Design review of a minibinder against an Actinomycetes DUF3145 domain-containing protein

The starting design is a 68-residue minibinder that sets its first helix, several strands and nearby loops against a largely nonpolar patch on the target, a DUF3145 domain-containing protein from Actinomycetes. Every structure here, like every gain, loss or unchanged result, is computed rather than measured.

Target sequence: MRNLNQFADMTTGVVYIHSAPVALCPHVEWALSSTLNARANLKWSAQEADPGLQRATVDWAGPVGTAARLVTALREWSALRFEVTENASDGVDGERFSYVPGLGLWRGSTSANGDVVIGEMQLRAMIEAQPDSAGLAGELEAAIGTAWDDALEPYRMGGAGAEVTWLQQRVG

Starting design: EEDIEALLEILRKYGEVSPEKGDFEVDEDFIFVEIDDFEPYAKELDNNTIAYIAEIDGEYYRLIVEFQ

The two are predicted to dock like this:
Amino acid sequence: MRNLNQFADMTTGVVYIHSAPVALCPHVEWALSSTLNARANLKWSAQEADPGLQRATVDWAGPVGTAARLVTALREWSALRFEVTENASDGVDGERFSYVPGLGLWRGSTSANGDVVIGEMQLRAMIEAQPDSAGLAGELEAAIGTAWDDALEPYRMGGAGAEVTWLQQRVG
Amino acid sequence: EEDIEALLEILRKYGEVSPEKGDFEVDEDFIFVEIDDFEPYAKELDNNTIAYIAEIDGEYYRLIVEFQ
């Protein structure tokens, strides 16, 4: 029995390149092209929050799990600021990834409504490990990505209304 | 054959390329990348400049690319 591609359910998501040095823009395109097996010619524009850097937004479609593959390809370039989302699909929670230089990668599961979720077992473990309320609050903020949201908000605002590129992963 | 010239042609679409053949080292700051059919190592030198090290037909090249 061949298992290649016949069990992959399709989903959608977004890649937000919030900031990229000019030299890295072709590498972002090559990474997206390789991951999605599609030519990625992005619409780059200056990031208003940091005018020496570029931004782009990409809507994508591909098999469940594509966001993680995109992140794996993009995180090699530590100078990028980016986010990747994957919509929830039948029987599968969504995902959101955020990368910020200096902070690194944050990863969260998302509900069908797009809200970040923390699993019951994870919550129980956090409560058992953090007997005081200040320590627990810190763990919760880390789990929901507060530091990444704070760092990225100016960049999210600077990119509003920009053109969006559509990419669909080709499968055999 | 034309393998190094093909890589140079790709990179020259993006900027000025300064190729040099030699015995260059790949340190921990280099990352593996894929450019079409090529798999060089790449290191960002600044916002506009990347160094690539590629092995093609047993020869090592360092390609400094100044992106536009």
């Amino acid at each position: 029995m061949r298992n290649l591609n016949q069990f992959a359910d399709m989903t959608t998501g977004v890649v937000y390149i919030h900031s990229a040095p000019v030299a890295l823009c072709p590498h972002v395109e090559w990474a997206l092209s390789s991951t999605l097996n599609a030519r990625a010619n992005l619409k780059w524009s200056a990031q208003e929050a940091d005018p020496g850097l570029q931004r782009a937004t990409v809507d994508w479609a591909g098999p469940v799990g594509t966001a993680a593959r995109l992140v794996t390809a993009l995180r090699e370039w530590s100078a990028l600021r980016f986010e990747v989302t994957e919509n929830a699909s039948d029987g599968v929670d969504g995902e959101r990834f955020s990368y910020v230089p200096g902070l690194g990668l944050w990863r969260g599961s998302t509900s069908a409504n797009g809200d970040v979720v923390i699993g019951e077992m994870q919550l129980r473990a956090m409560i058992e490990a953090q007997p005081d309320s200040a320590g627990l609050a810190g763990e919760l903020e880390a789990a929901i990505g507060t530091a990444w949201d704070d760092a990225l908000e100016p960049y999210r605002m600077g990119g509003a209304g920009a053109e969006v590129t559509w990419l669909q992963q080709r499968v055999g | 054959e034309e393998d190094i010239e093909a890589l140079l042609e790709i990179l020259r679409k993006y900027g000025e390329v300064s190729p040099e053949k030699g015995d260059f080292e790949v340190d921990e700051d280099f990352i593996f990348v894929e450019i079409d059919d090529f798999e060089p190592y790449a290191k960002e030198l600044d916002n506009n400049t990347i160094a690539y090290i590629a092995e093609i037909d047993g020869e090592y090249y360092r390609l400094i690319v100044e992106f536009q």

Binder Tyr14 and Ile35 rest on target Trp30, while binder Ile31, Val33, Ala42 and Ile50 gather around target Trp77. Binder Tyr52 hydrogen-bonds to target His27, and binder Glu34 to target Ser34. Binder Glu44, Asn47 and Phe67 meet the target stretch from Pro21 to Pro26.

1. The first step combines I35L, N48I and F67I. Binder Ile35 rests on target Trp30, Asn48 grazes target Val22 and Ala23, and Phe67 covers target Ala23 and Pro26. Computed binding goes down sharply from the starting design, and the model cannot place the variant reliably. Nonpolar character alone may not be enough if the shape changes, though the three effects cannot be separated.

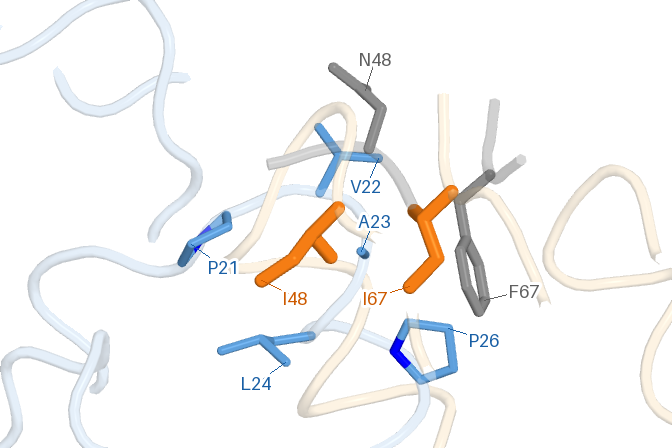
F67I and N48I overlaid on the earlier pose near target Val22, Ala23 and Pro26, with old side chains gray, new ones orange and target residues blue. Here and below, any dashes link polar atoms that lie close in one sampled model; the text follows the consensus of the predictions, so the two can differ.

2. Next come V33L, D46E and Q68R. Binder Val33 lies against target His27 and Trp77, while Asp46 and Gln68 only brush target Ala23 and Val22, respectively. By the model, this variant is far less likely to bind, and its position is uncertain. Val33 is the most engaged of the three, so crowding by the larger leucine is one possible cause.

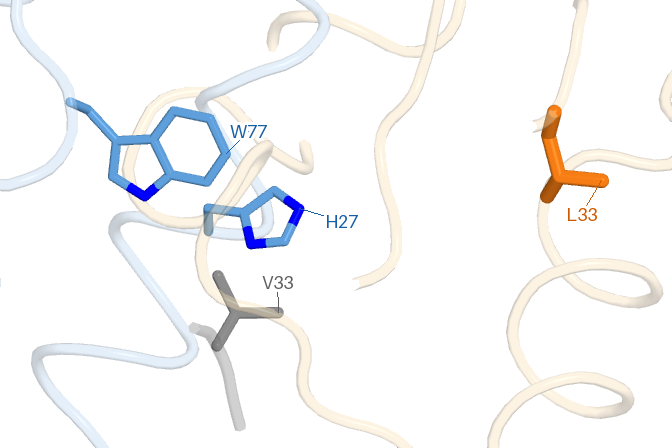
V33L overlaid on the earlier pose, beside target His27 and Trp77.

3. Y14K and N47D are made together. Binder Tyr14 covers target Pro26 and Trp30; Asn47 touches target Pro21, and its backbone hydrogen-bonds to that of target Val22 and Ala23. The pair is computed to be strongly unfavorable, with no dependable pose. Each mutation brings a charge to a nonpolar surface, where shedding water could be costly.

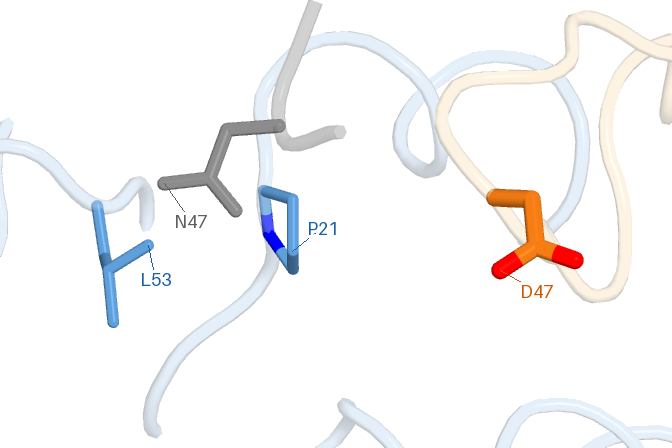
N47D overlaid on the earlier pose, near target Pro21 and Leu53.

4. I10A shortens binder Ile10, a residue of the first helix that only just reaches target Trp30. It is predicted to weaken binding greatly. Ala10 makes no lasting contact and the binder shifts: its Tyr14 and Ile35 leave target Trp30, and its Ala42 leaves target Trp77. Binder Glu34 now meets Trp30, while binder Glu44 meets Trp77 and hydrogen-bonds to the backbone of target Ser78. Ile10 probably helps position the nonpolar face, whose contacts the glutamates seem to replace poorly.

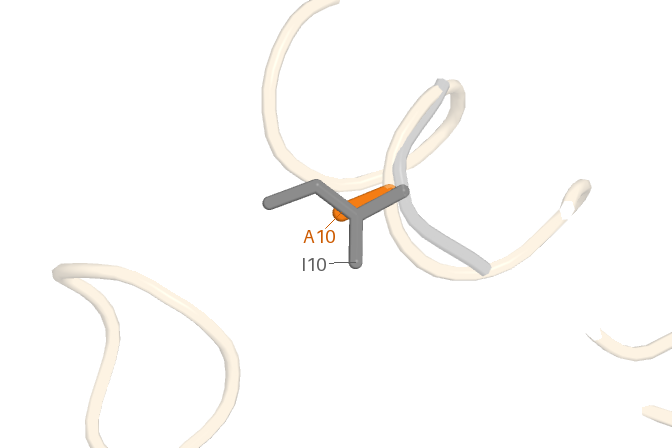
I10A, with the old binder overlaid on the new pose and no target residue close enough to draw.

5. This step pairs I50E with F67G. Binder Ile50 contacts target His27 and Trp77, and Phe67 contacts target Ala23 and Pro26. Computed binding falls steeply, and no clear arrangement emerges. Burying a carboxylate or removing an aromatic side chain could each account for the loss.

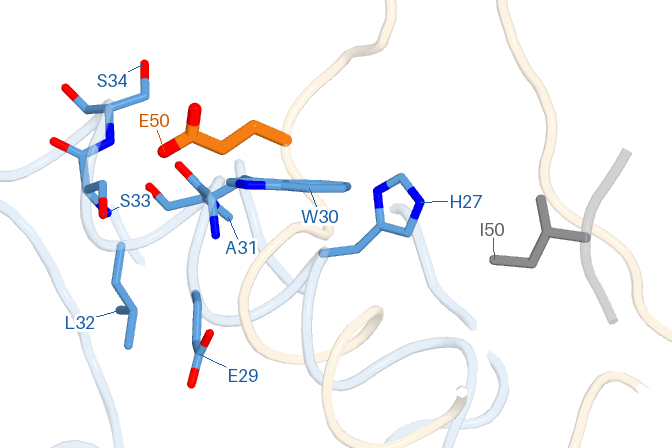
I50E overlaid on the earlier pose, with target residues including His27, Trp30 and Ser34.

6. Y14M alone replaces the binder tyrosine lying over target Pro26 and Trp30. The mutation is computed to be favorable and enters the running best. Met14 keeps both partners, and binder Phe67 gains contact with target Val22. A likely reason is that these proline and tryptophan rings suit a nonpolar side chain with no hydroxyl to accommodate.

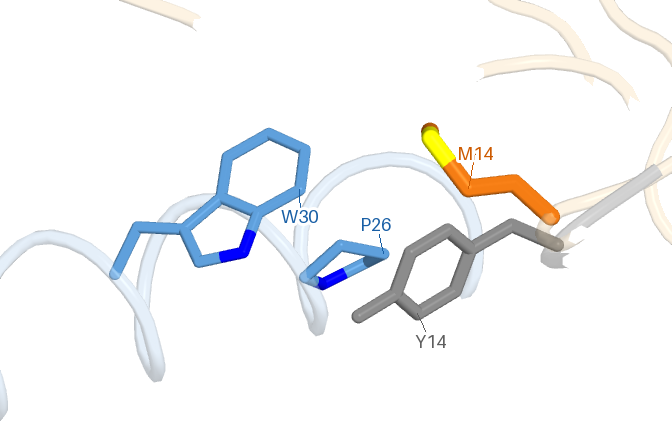
Y14M beside target Pro26 and Trp30.

7. N47D is now tried by itself on the Met14 design. Binder Asn47 sits against target Pro21 and pairs its backbone with target Val22 and Ala23. The model finds binding far less likely and offers no trustworthy placement. Aspartate has nearly the same shape and the same backbone groups, so the added charge or the lost side-chain amide is the probable cause. This mutation may also suffice to explain step 3.

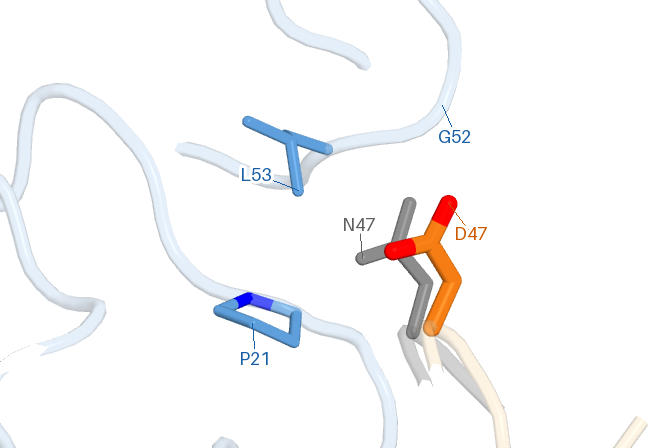
N47D overlaid on the earlier pose, near target Pro21, Gly52 and Leu53.

8. I31Y, E44Y and I50R each enlarge a side chain. Binder Ile31 touches target Glu76 and Trp77, Glu44 touches target Pro21 and Leu24, and Ile50 now touches target Ala23 and Trp77. Together they are predicted to weaken binding severely, and the complex is left poorly defined. Extra bulk around Trp77 or a buried arginine could be responsible, but none of the mutations is isolated.

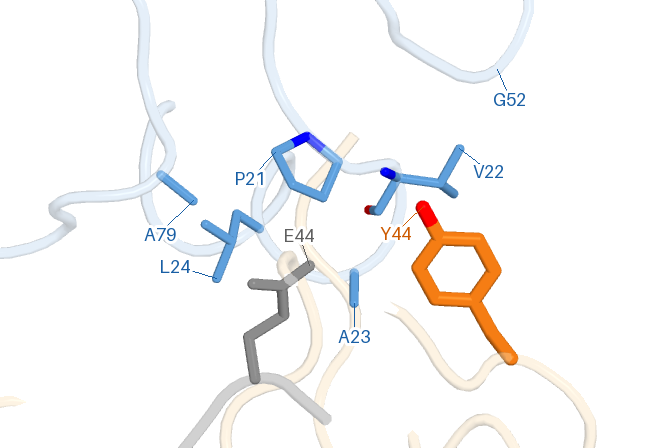
E44Y overlaid on the earlier pose, with target residues including Pro21, Leu24 and Ala79.

9. I35W and N47E follow. In the running best, binder Ile35 meets target His27 and Trp30, and Asn47 lies along target Pro21 to Ala23. Computed binding drops a long way, with no pose firm enough to interpret. Glutamate repeats the negative charge of step 7, and tryptophan may also be too large for the space isoleucine fills.

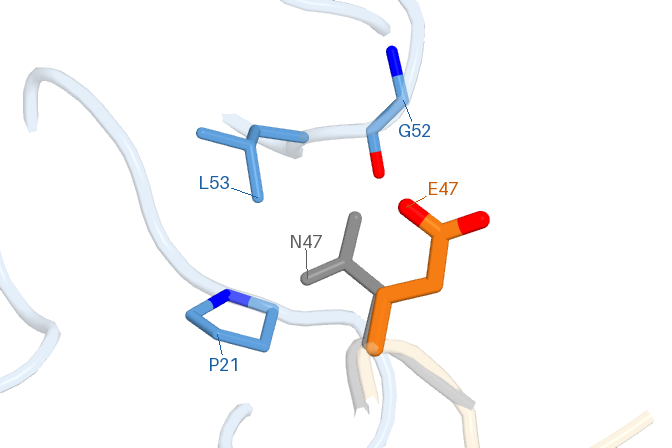
N47E overlaid on the earlier pose, near target Pro21, Gly52 and Leu53.

10. I35M and Y52K both alter neighbors of target His27. Binder Ile35 spans it and target Trp30, while binder Tyr52 leans on the histidine and hydrogen-bonds to it. The combination is computed to be highly unfavorable, and the binder has no reliable position. Flexible lysine probably cannot supply both the flat ring and the directed hydrogen bond of tyrosine, although methionine may contribute to the loss.

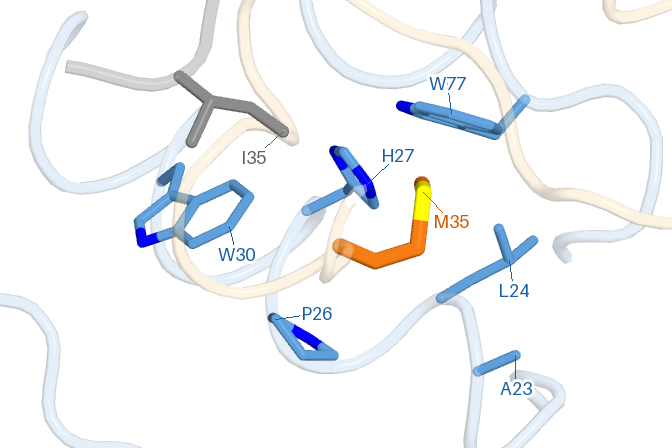
I35M overlaid on the earlier pose, with target residues including His27, Trp30 and Trp77.

11. F32P changes a binder loop residue that has no consistent contact with the target. By the model, the variant is much less likely to bind, and its docking is unresolved. Direct contacts do not explain this. Proline's restricted backbone, or the loss of the phenyl ring, may distort the loop that presents binder Ile31, Val33 and Ile35.

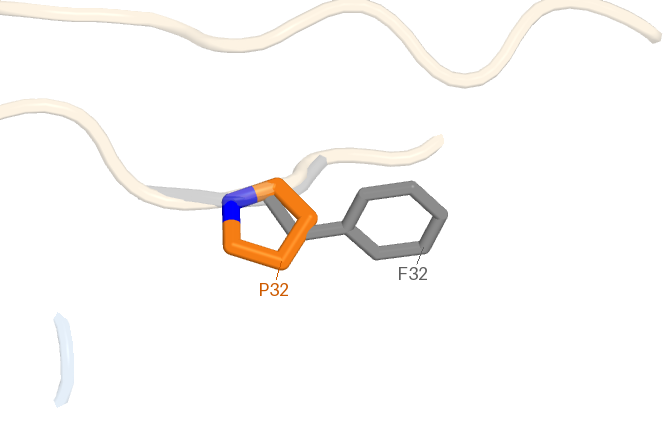
F32P overlaid on the earlier pose, with no target residue close enough to draw.

12. E34D, E44L and F67Y arrive together. Binder Glu34 by now has no persistent target contact, Glu44 lies on target Pro21 and Leu24, and Phe67 covers target Val22, Ala23 and Pro26. Computed binding goes up, and all three join Met14 in the running best. Leu44 and Tyr67 keep the same partners, and Asp34 stays off the target. Leucine plausibly suits its nonpolar neighbors better than glutamate does, but the gain belongs to the set.

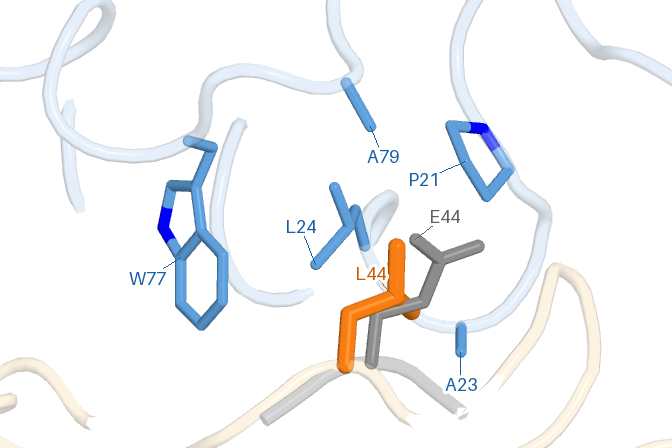
E44L with target Pro21, Ala23, Leu24, Trp77 and Ala79.

13. The next mutations are I35M, N47Y and Y52L. Binder Ile35 touches target Trp30, Asn47 adjoins target Pro21 to Ala23, and Tyr52 hydrogen-bonds to target His27. Binding is predicted to weaken drastically, and the model settles on no credible complex. Leucine cannot make the tyrosine's hydrogen bond, and a bulky ring at binder position 47 may disturb the backbone pairing. I35M, shared with step 10, also remains a suspect.

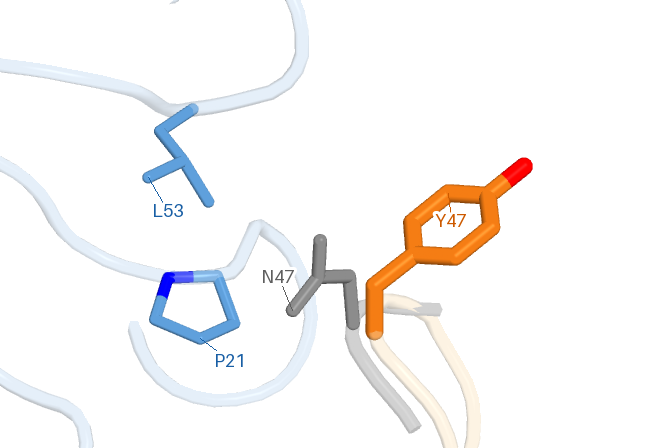
N47Y overlaid on the earlier pose, near target Pro21 and Leu53.

14. I35E and L44I change binder Ile35, on target Trp30, and Leu44, on target Pro21 and Leu24. Computed binding goes down heavily. Ile44 keeps both partners, but Glu35 holds no steady contact; binder Met14 also loses target Trp30, and binder Ile50 loses target Trp77. The pattern suggests that a carboxylate is poorly tolerated beside Trp30, though a cost from the different branching of Ile44 cannot be excluded.

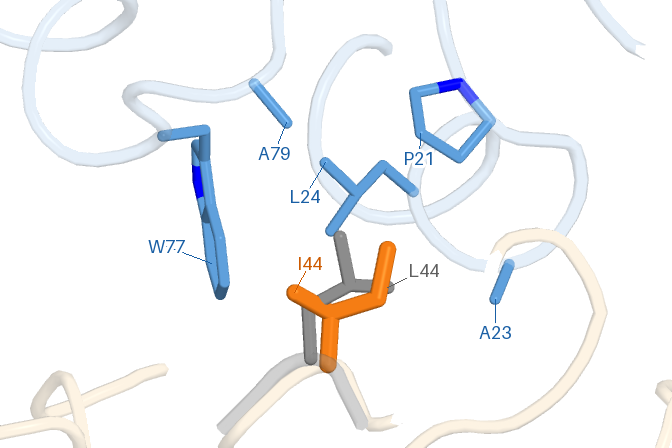
L44I with target Pro21, Ala23, Leu24, Trp77 and Ala79.

15. M14F is combined with D36E. Binder Met14 rests on target Pro26 and Trp30, while binder Asp36 has no regular target partner. The pair is predicted to strengthen binding, and both pass into the running best. Phe14 keeps the same contacts and Glu36 adds none. Binder Ile35 gains target His27, while Ile50 loses target Trp77 and Tyr67 loses target Val22. A rigid ring without a hydroxyl may fit Pro26 and Trp30 especially well, although D36E could share the credit.

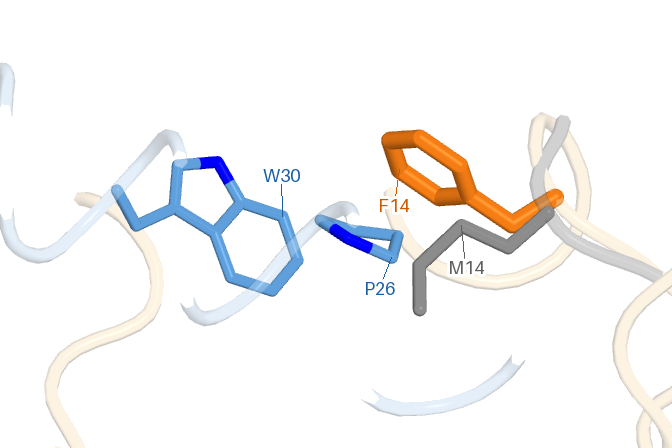
M14F beside target Pro26 and Trp30.

16. This step makes F14Y, V26P and I50V. Binder Phe14 covers target Pro26 and Trp30, the binder's own Val26 has no stable target contact, and Ile50 touches target Ala23. The variant is far less likely to bind, by the model, and cannot be placed with confidence. The restored hydroxyl, a proline in a loop and a smaller side chain against Ala23 could each contribute.

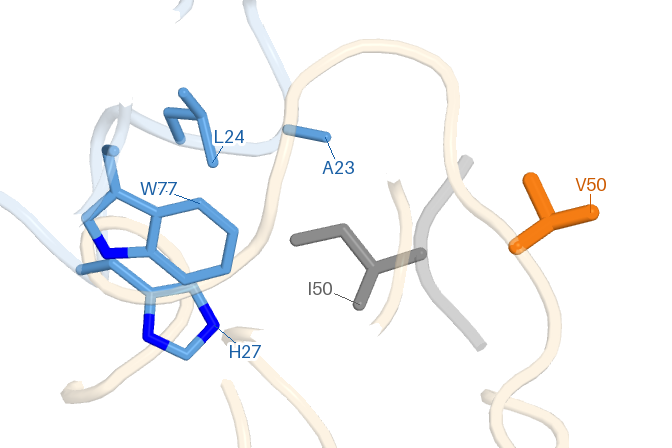
I50V overlaid on the earlier pose, near target Ala23, Leu24, His27 and Trp77.

17. F14Y is next paired with N47D, changing the binder ring on target Pro26 and Trp30 and the asparagine along target Pro21 to Ala23. The result is computed to be very unfavorable, with no convincing pose. Step 7 suggests that N47D is enough to cause this, so little can be learned about the tyrosine.

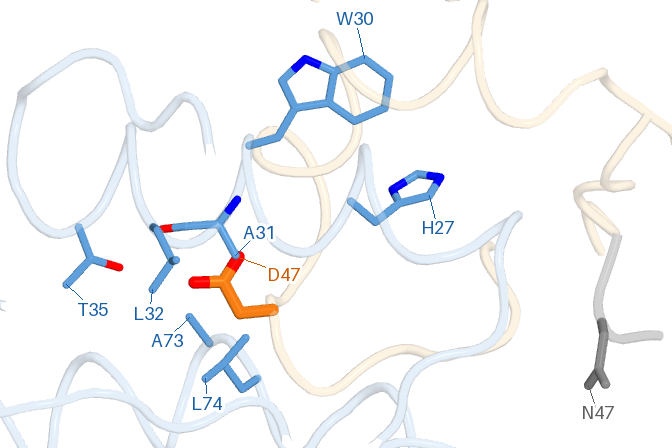
N47D overlaid on the earlier pose, with target residues including His27, Trp30 and Leu74.

18. I56V trims a binder strand residue that makes no sustained contact with the target. Computed binding is essentially unchanged, and the running best keeps Ile56. Val56 also stays off the target, and a similar branched side chain presumably serves the strand equally well.

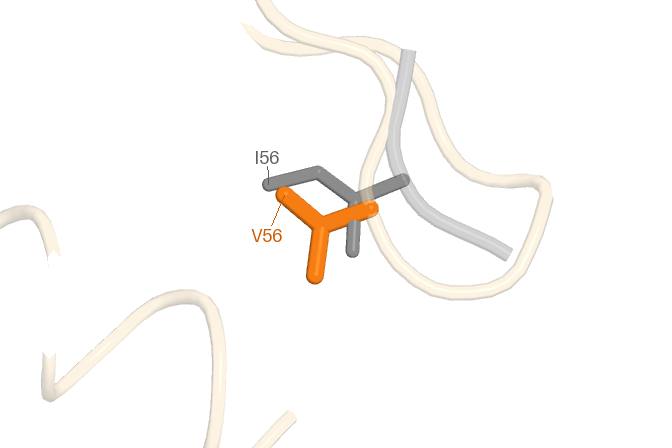
I56V, with no target residue close enough to draw.

The best design overall comes from step 15. It differs from the start by Y14F, E34D, D36E, E44L and F67Y. The model finds it far more likely to bind than the starting design and is confident of its interface.

Final design: EEDIEALLEILRKFGEVSPEKGDFEVDEDFIFVDIEDFEPYAKLLDNNTIAYIAEIDGEYYRLIVEYQ

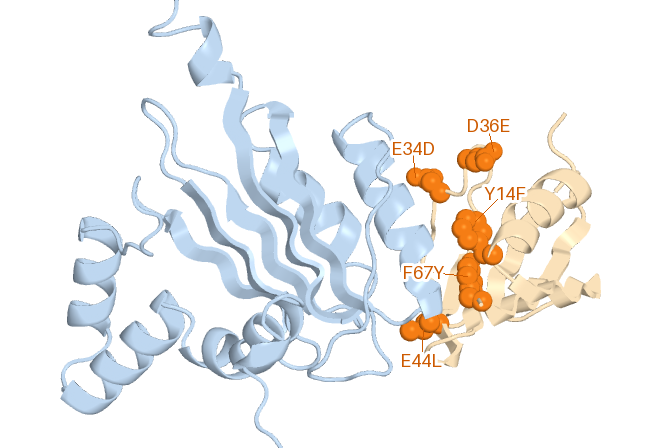
The whole final complex, with the target pale blue, the binder pale orange and side chains that differ from the start as orange spheres.

The predictions favor nonpolar cover for target Pro26 and Trp30. At binder position 14, methionine improves on tyrosine, and phenylalanine, introduced alongside D36E, does better again. Binder Ile35 spans target Trp30 and His27, and binder Ile31, Val33 and Ala42 surround target Trp77. The favored design also sets Leu44 on target Pro21 and Leu24, Ile50 on target Ala23, and an aromatic ring at position 67 over target Ala23 and Pro26. Its polar anchors are Asn47, paired by its backbone with target Val22 and Ala23, and Tyr52, hydrogen-bonded to target His27.

The clearest changes to avoid, by the model, are aspartate at binder position 47, alanine at 10 and proline at 32, each tested alone; the last two suggest that residues supporting the interface matter too. Charges at binder positions 35, 50 and 52, and loss of the ring at 67, also appear in variants with much weaker predicted binding, though always alongside other mutations.